# Editing a minibinder against a bacterial SMP-30/Gluconolactonase/LRE-like protein

Target sequence: MAFDMNGNLYITDTAIGGDRLIPRAYQYPGLIRIEHSSIDNISEDGISFTFIPGVPNGIDFWEKEDAMVLVTMGGNDKPGGTAIYKLPIELFPMKTVPAPLFNDVGRADGIAFSPKGTIITSRFSGDLLAIPINGQPRSLILEPFKAPADHRLLTLEDGSSILAVPEQDRTDPKPWNQNVKIIKIPKKF

Starting binder sequence: GFSIYDKLADPDRTVEEIADEALEVMLKYNPDADPEQLKKLMLEFFSYVREKLGDEEFRKEIERYN

Modelled complex:
Amino acid sequence: MAFDMNGNLYITDTAIGGDRLIPRAYQYPGLIRIEHSSIDNISEDGISFTFIPGVPNGIDFWEKEDAMVLVTMGGNDKPGGTAIYKLPIELFPMKTVPAPLFNDVGRADGIAFSPKGTIITSRFSGDLLAIPINGQPRSLILEPFKAPADHRLLTLEDGSSILAVPEQDRTDPKPWNQNVKIIKIPKKF
Amino acid sequence: GFSIYDKLADPDRTVEEIADEALEVMLKYNPDADPEQLKKLMLEFFSYVREKLGDEEFRKEIERYN
């Protein structure tokens, strides 16, 4: 989940991973937006929903572009495909859902942004995908990881960044035993 | 069913019927949405999922969570 600069809350609904055991009010893939004034006492008037085709997953707020960025496991026409959406805050509630910024980016989870505004997402293939502002996606194979989750980025004084990537070994019988990999991102990203 | 995947697995329901039902929910929670564009997106996505549900490997993955 992520907050915009006005404190509104954005939550992705996958419609797949949670549906098998728990009924939800929104059983469709998309993005739930909760207005700041409704966060402590959620009211239906303060909730909006934007349909996003596929399986919406990682989301974060891109401050440099005043937009939500999320990854899906499907594009507009490929529910098994993978995409990155850029959703400008000023367009919420959205009249139209924009086309994805990129398709076929691989199965990804976490979203973070470098100081230069590069999108960094961890992929289930075990690498990082880096997408500079106005650039093309590039694979960064720094260290392989297993089943990455949401991640965090911290920028150091030398301009490089550290990415903390939680991961779970699905062969581990103890689900509370998670690993966190620390990956240094060169400052040129 | 309670998920869009359960709804699309029902052979007695059309994709258009399911999309009209979803459209009603979407317009409740986003009254500014363009209903024609939104229905087109839903029909494309729901049709693809219904086709994918014909894939035995995809069905086995969904059933694993039921």
């Amino acid at each position: 989940m992520a907050f915009d600069m006005n404190g509104n809350l954005y939550i992705t609904d996958t419609a797949i991973g949670g549906d098998r055991l728990i009924p939800r009010a929104y059983q469709y893939p998309g993005l739930i937006r909760i207005e700041h004034s409704s966060i402590d006492n959620i009211s239906e008037d303060g909730i909006s929903f934007t349909f996003i085709p596929g399986v919406p997953n990682g989301i974060d707020f891109w401050e440099k572009e005043d937009a939500m960025v999320l990854v899906t496991m499907g594009g507009n026409d490929k529910p098994g495909g993978t995409a990155i959406y850029k959703l400008p805050i000023e367009l919420f509630p959205m009249k139209t859902v924009p086309a994805p910024l990129f398709n076929d980016v691989g199965r990804a989870d976490g979203i973070a942004f470098s100081p230069k505004g590069t999108i960094i997402t961890s992929r289930f293939s075990g690498d990082l995908l880096a997408i500079p502002i106005n650039g093309q996606p590039r694979s960064l194979i720094l260290e392989p990881f297993k089943a990455p989750a949401d991640h965090r980025l911290l920028t150091l004084e030398d301009g490089s960044s550290i990415l903390a990537v939680p991961e779970q070994d699905r062969t581990d019988p103890k689900p509370w035993n998670q690993n966190v990999k620390i990956i240094k991102i060169p400052k040129k990203f | 069913g309670f998920s869009i995947y359960d709804k699309l697995a029902d052979p007695d329901r059309t994709v258009e019927e399911i999309a009209d039902e979803a459209l009603e929910v979407m317009l409740k929670y986003n009254p500014d949405a363009d209903p024609e564009q939104l229905k087109k997106l839903m029909l494309e996505f729901f049709s693809y999922v219904r086709e994918k549900l014909g894939d035995e490997e995809f069905r086995k993955e969904i059933e694993r969570y039921n």

The target was a bacterial SMP-30/Gluconolactonase/LRE-like region domain-containing protein, and the binder was a 66-residue design with four helices. All structures and binding changes were predicted by computation, and none was measured at the bench.

In the starting complex, binder helices 1 and 2 gathered around target Y28, and the end of helix 2 met the target strand at F49. Helix 3 lay across target F51, and helix 4 reached target I16. Each step edited the parent, meaning the best binder up to that point.

## Around target Y28 and F51

Step 1. A22→E with V49→I appeared to impair predicted binding severely. Binder A22 had rested against target Y28, while binder V49 had no lasting contact. The variant could not be placed reliably, perhaps because a charged, longer side chain fitted poorly against the tyrosine ring.

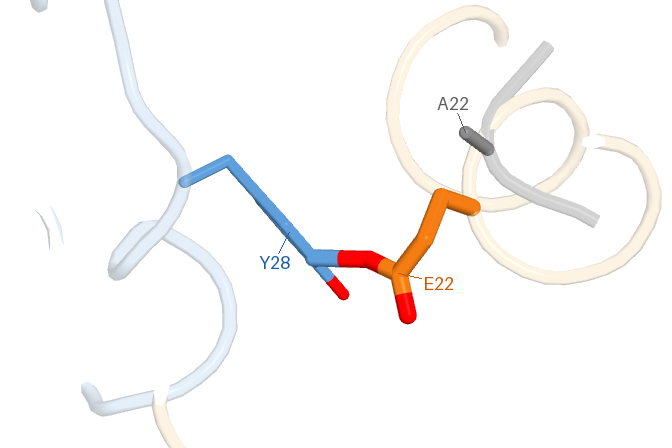
A22→E beside target Y28, with the old side chain gray, the new one orange and target residues blue. Only one of the repeated predictions is pictured each time, with dashes for its possible hydrogen bonds; the text counts only contacts that most of the models share.

Step 2. Against the parent, L38→F with F45→L was computed to be worse. Both original side chains had covered target F51. The binder shifted to another pose, with its F38 on target F3 and I39 and its L45 on target G17, suggesting that the original pair had helped seat helix 3.

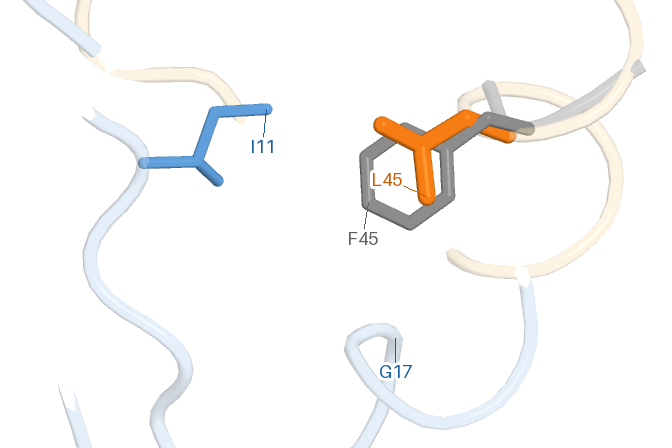
F45→L near target I11 and G17, with the old binder laid onto the new pose.

Step 3. The variant carrying F2→W, A22→P and L41→T was predicted to associate far less readily than the parent. Binder W2 reached target R24, and P22 still met target Y28, but T41 kept target F51 without V97. Binder I4 also lost its backbone hydrogen bond to target Q27. Proline may have distorted helix 2, though its effect was not isolated.

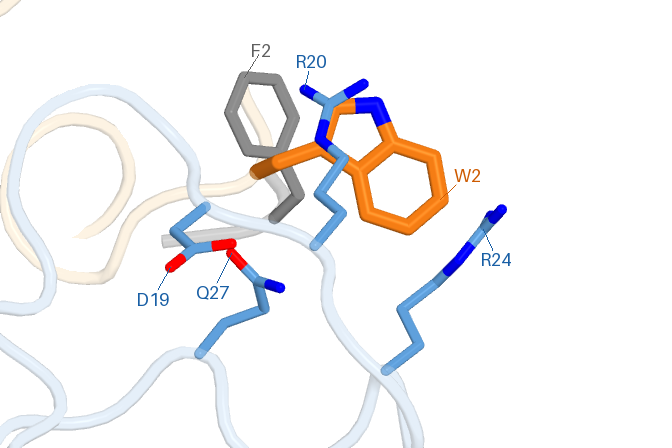
F2→W among target D19, R20, R24 and Q27.

Step 4. With Y29→D, A33→P and Y48→F, modelled target engagement fell sharply, and no dependable pose emerged. Binder Y29 had lain against target E44, S48 and F49, hydrogen bonding to E44. Binder A33 had grazed target M94 and K95, and binder Y48 had leaned on target K78. One plausible cause was aspartate replacing a broad ring with a negative charge beside a glutamate.

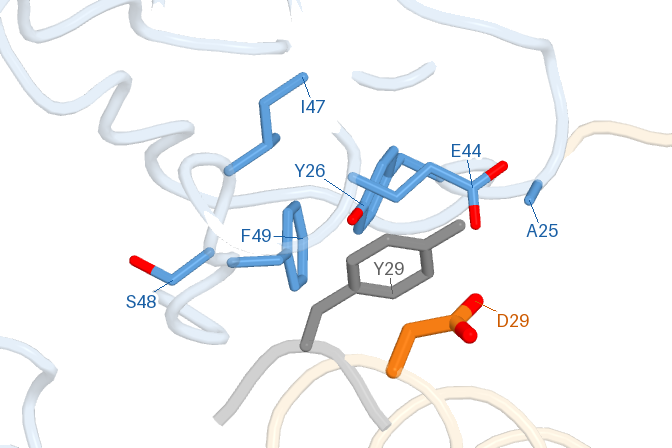
Y29→D beside target Y26, E44, I47, S48 and F49.

Step 5. Modelled next were I4→P and L41→F, which appeared to weaken binding greatly. Binder I4 had touched target Y28 and bonded to the Q27 backbone, while binder L41 had spanned target F51 and V97. Proline lacks a backbone NH and phenylalanine needs more room, but the variant's placement was too uncertain to show whether either mattered.

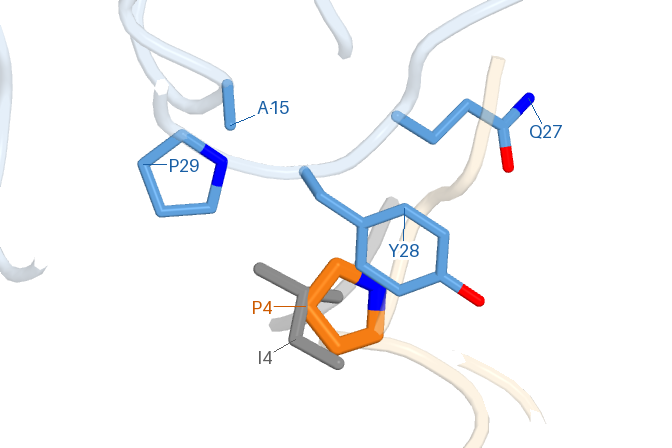
I4→P near target Q27 and Y28, with the variant laid onto the earlier design's pose.

Step 6. A22→F with N66→Q appeared to impair predicted binding heavily. Binder Q66 gained a hydrogen bond to the target I16 backbone. Binder F22 still touched target Y28, but binder I4 and K7 both lost hold of that tyrosine, so the larger ring may have crowded out its neighbours.

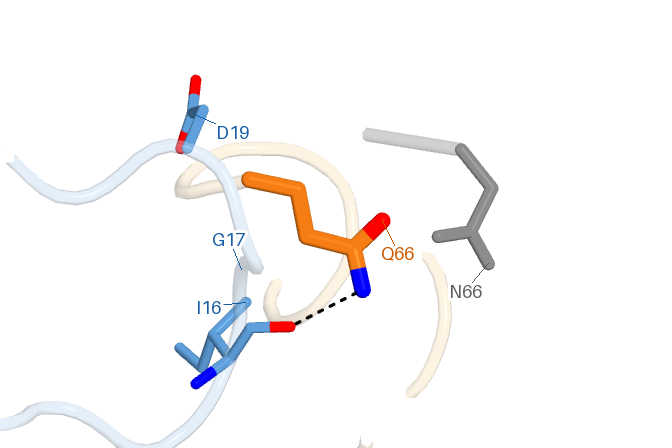
N66→Q near target I16, G17 and D19, with the old binder laid onto the new pose.

## The target strand at F49 and the surrounding loops

Step 7. Y29→F, F45→H and S47→E together were computed to be about equivalent to the parent, which was kept. Binder F29 gave up the hydrogen bond to target E44 but retained the backbone bond to target F49, suggesting the hydroxyl was dispensable. Binder H45 stayed on target F51, P53 and G54, trading contact with P29 and P79 for a hydrogen bond to the G54 backbone. Binder position 47 remained off the interface.

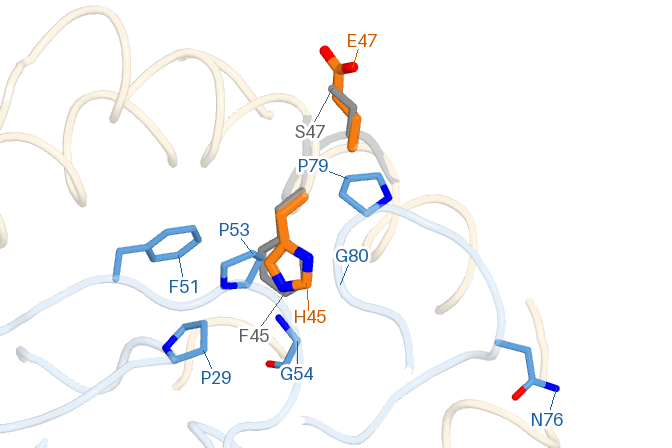
F45→H and S47→E with target P29, F51, P53, G54 and P79.

Step 8. The I4→P and Y29→F variant was predicted to associate much less readily than the parent. Binder F29 again kept its backbone bond to target F49. Binder P4 touched target A15, Q27 and Y28 but made no hydrogen bond to Q27. Since F29 had been tolerated in step 7, proline was the likelier cause.

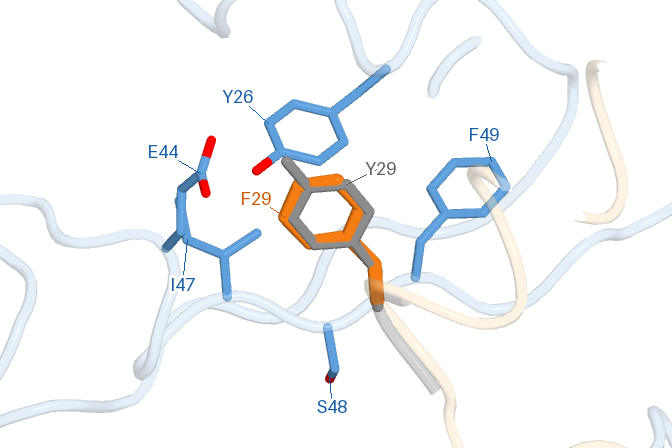
Y29→F beside target Y26, E44, I47, S48 and F49.

Step 9. With D32→E and N66→R, modelled target engagement improved, and this variant became the parent. Binder position 32 only brushed target K95 before and after, and position 66 exchanged a glancing contact with target R20 for one with I16. A longer acid might reach the lysine more easily, but the contacts did not explain the gain.

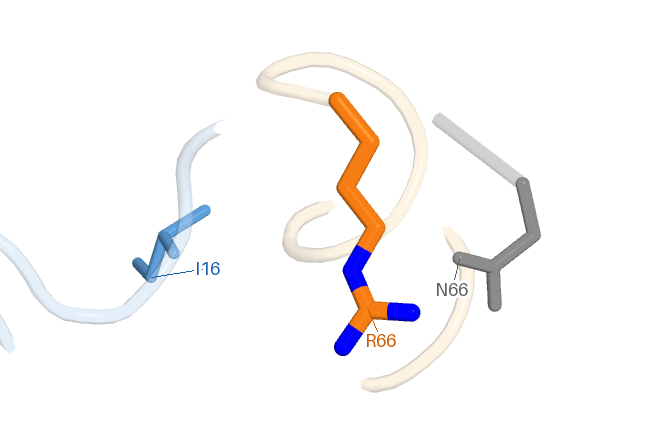
N66→R near target I16, with the old binder laid onto the new pose.

Step 10. Modelled here were Y5→L and Y48→F, which appeared to weaken binding greatly. In the parent, binder Y5 had covered target A15 and I16, and binder Y48 had met target G75 and P79. No trustworthy pose remained, so the loss of one tyrosine's ring could not be separated from the loss of the other's hydroxyl.

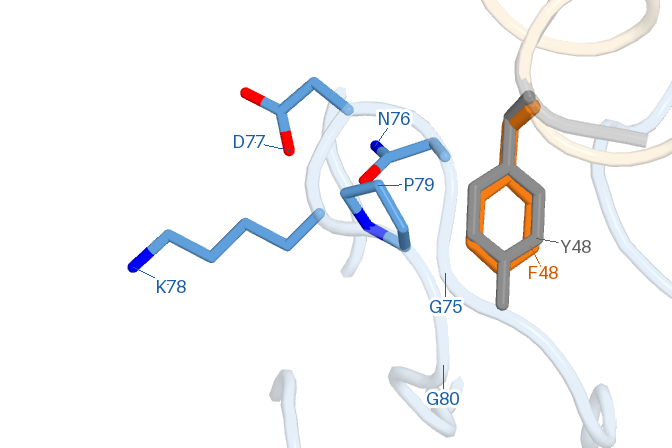
Y48→F beside the target stretch from G75 to G80.

## Target F51 and the M94 to V97 loop

Step 11. L38→Y, F45→W and K60→E appeared to improve predicted binding, and all three were carried forward. Binder L38 had touched only target F51. Y38 added target T50, K95, T96 and V97, plus a hydrogen bond to the M94 backbone. Binder W45 kept target F51, P53 and G54, left P29, and reached V55, G74 and K78. Binder position 60 stayed out of contact, while binder Y48 gained a hydrogen bond to target D77. The larger aromatics probably filled the surface around target F51 more fully, though neither was tested alone.

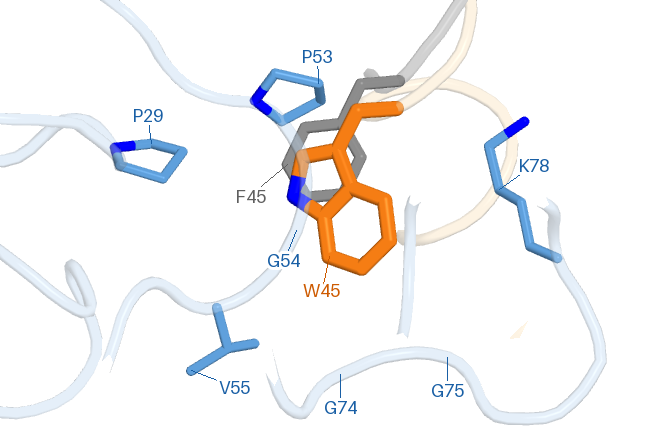
F45→W among target P29, P53, G54, V55, G74 and K78.

Step 12. Against the parent, L41→Q with M42→V was computed to be better and took its place. Binder Q41 still spanned target F51 and V97, and binder V42 still met F51. Elsewhere, binder M26 regained target Y28, a contact lost in step 11, binder N30 bonded to the target F49 backbone, and binder Q37 settled against target V97. Binder Y29 and Y38 shed some packing. The benefit may have come from a small reseating of the helices.

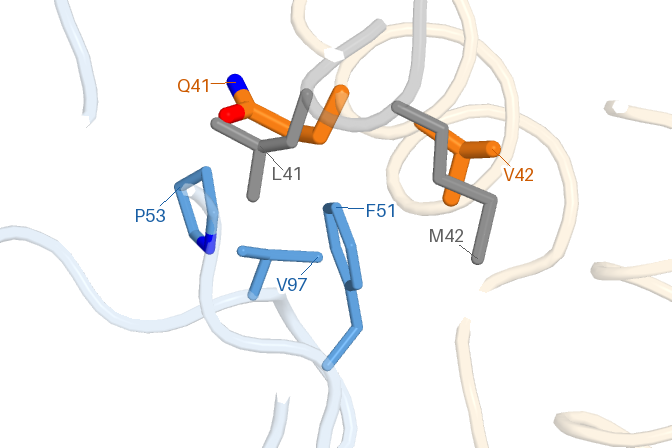
L41→Q and M42→V with target F51, P53 and V97.

Step 13. The variant with A22→M, M26→F and Y29→K was predicted to associate far less readily than the parent. Binder M22 spread over target Y28, F49 and F51, formerly the partners of binder M26, while F26 kept only target F49. Binder K29 formed a salt bridge with target E44 but lost the backbone bond to target F49, and binder V25 slipped off target Y28. The new charge pair apparently could not offset the disturbed packing and strand contact.

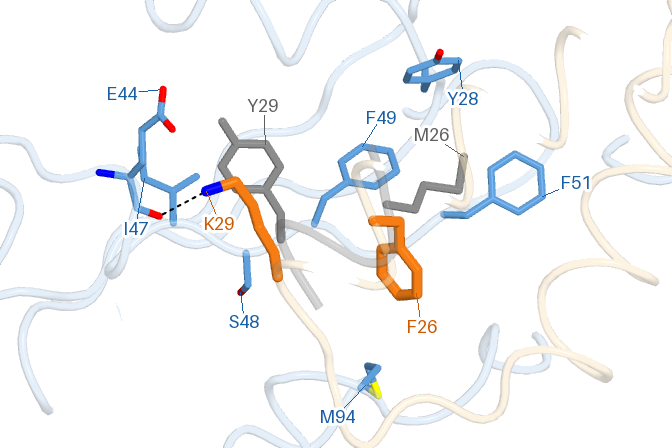
Y29→K and M26→F with target Y28, E44, F49 and F51.

Step 14. With E32→L, A33→G and Q37→A, modelled target engagement dropped steeply. Binder L32 only skimmed target K95, where E32 had come to pack, and position 33 remained marginal. Binder A37 kept target T96 but lost the glutamine's packing and hydrogen bond at V97. Binder N30 also lost its bond to target F49. These losses, perhaps with added flexibility from glycine, likely loosened the hold on the target loop.

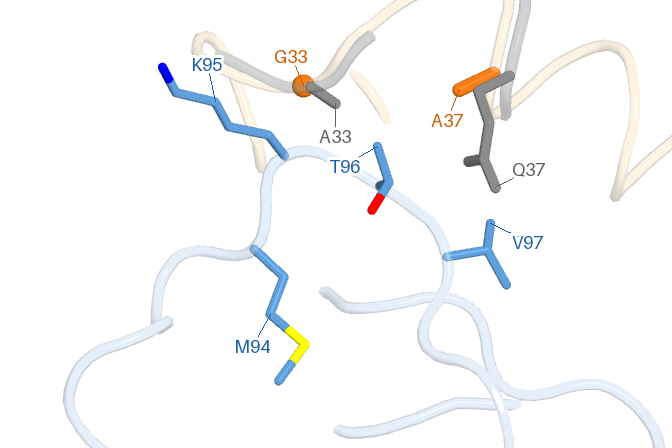
Q37→A and A33→G beside target M94, K95, T96 and V97.

## The rim at target R107, E44 and D77

Step 15. Modelled in this case were R50→K and E61→D, which appeared to leave binding about unchanged and were not kept. Binder position 50 had no stable target partner either way, and the shorter D61 preserved the salt bridge to target R107.

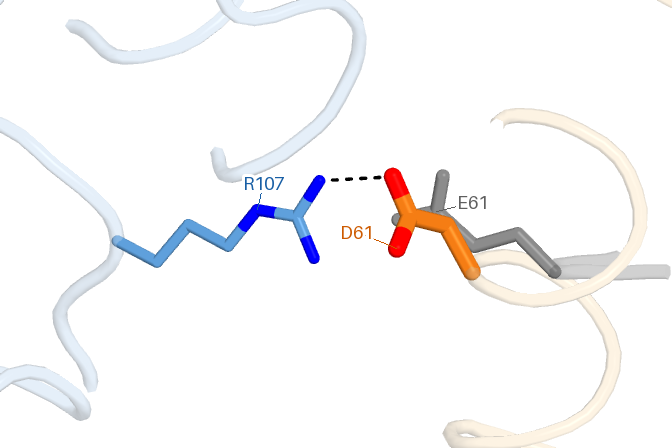
E61→D beside target R107.

Step 16. R13→K, K28→R and E61→D appeared to have little effect on predicted binding, so the parent stood. Binder position 13 stayed off the interface, and D61 again paired with target R107. Binder R28 lost the lysine's salt bridge to target E44, which suggested that this pair contributed little.

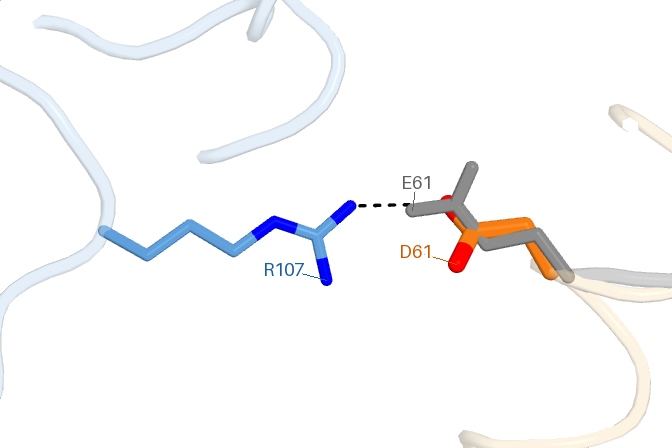
E61→D with target R107.

Step 17. P11→D with R50→K was computed to be roughly level with the parent and was not adopted. Neither binder position engaged the target steadily before or after, consistent with the neutral result.

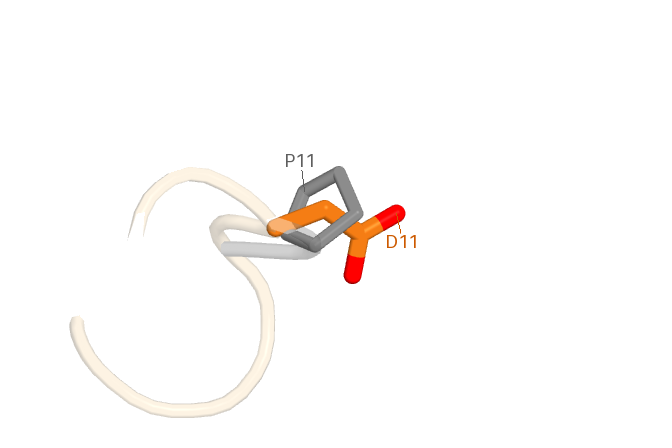
P11→D, with no target residue near enough to draw.

Step 18. The I4→S, K52→H and R66→Q variant was predicted to associate less readily than the parent. Binder S4 hydrogen bonded to the target Q27 backbone but gave up the isoleucine's packing on target Y28. Binder H52 lost the lysine's salt bridge to target D77, and Q66 settled on target I16 as binder Y65 left it. Any of these losses could have outweighed the new contacts.

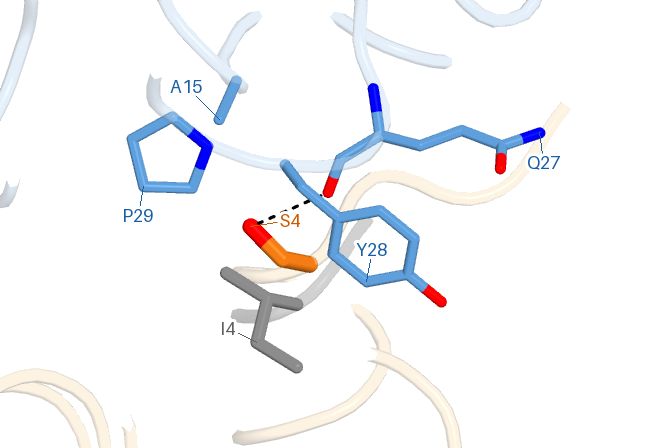
I4→S near target A15, Q27, Y28 and P29.

## The whole interface

The best design came from step 12 and carried D32→E, L38→Y, L41→Q, M42→V, F45→W, K60→E and N66→R. Its predicted binding was far better than that of the start, and its interface was modelled with confidence.

Final binder sequence: GFSIYDKLADPDRTVEEIADEALEVMLKYNPEADPEQYKKQVLEWFSYVREKLGDEEFREEIERYR

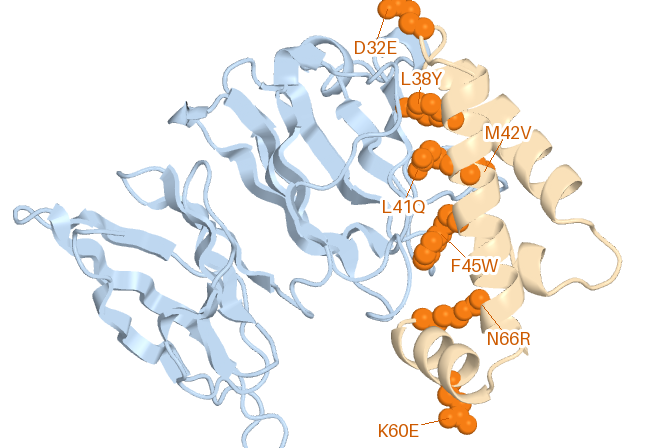
The final complex, with the target pale blue, the binder pale orange and side chains that differ from the start as orange spheres.

The predictions favored a binder that enclosed target Y28 and F51. Around Y28, that meant a hydrophobic I4, a hydrogen-bonding K7, a small A22, and nonpolar V25 and M26 on the binder. Around F51, they favored large aromatics at binder positions 38 and 45, with Q41 and V42 between them. An aromatic at binder position 29 suited the target strand at F49, while polar binder N30, Q37 and Y38 bonded to the target backbone at M94 or V97. At the rim, the best design paired its K52 with target D77, and either acid at binder position 61 served target R107.

The predictions disfavored variants with proline or serine at binder position 4, any tested replacement of A22, a charge at 29, alanine at 37 or phenylalanine at 48. Each came with other edits, so these remained inferences about what to avoid.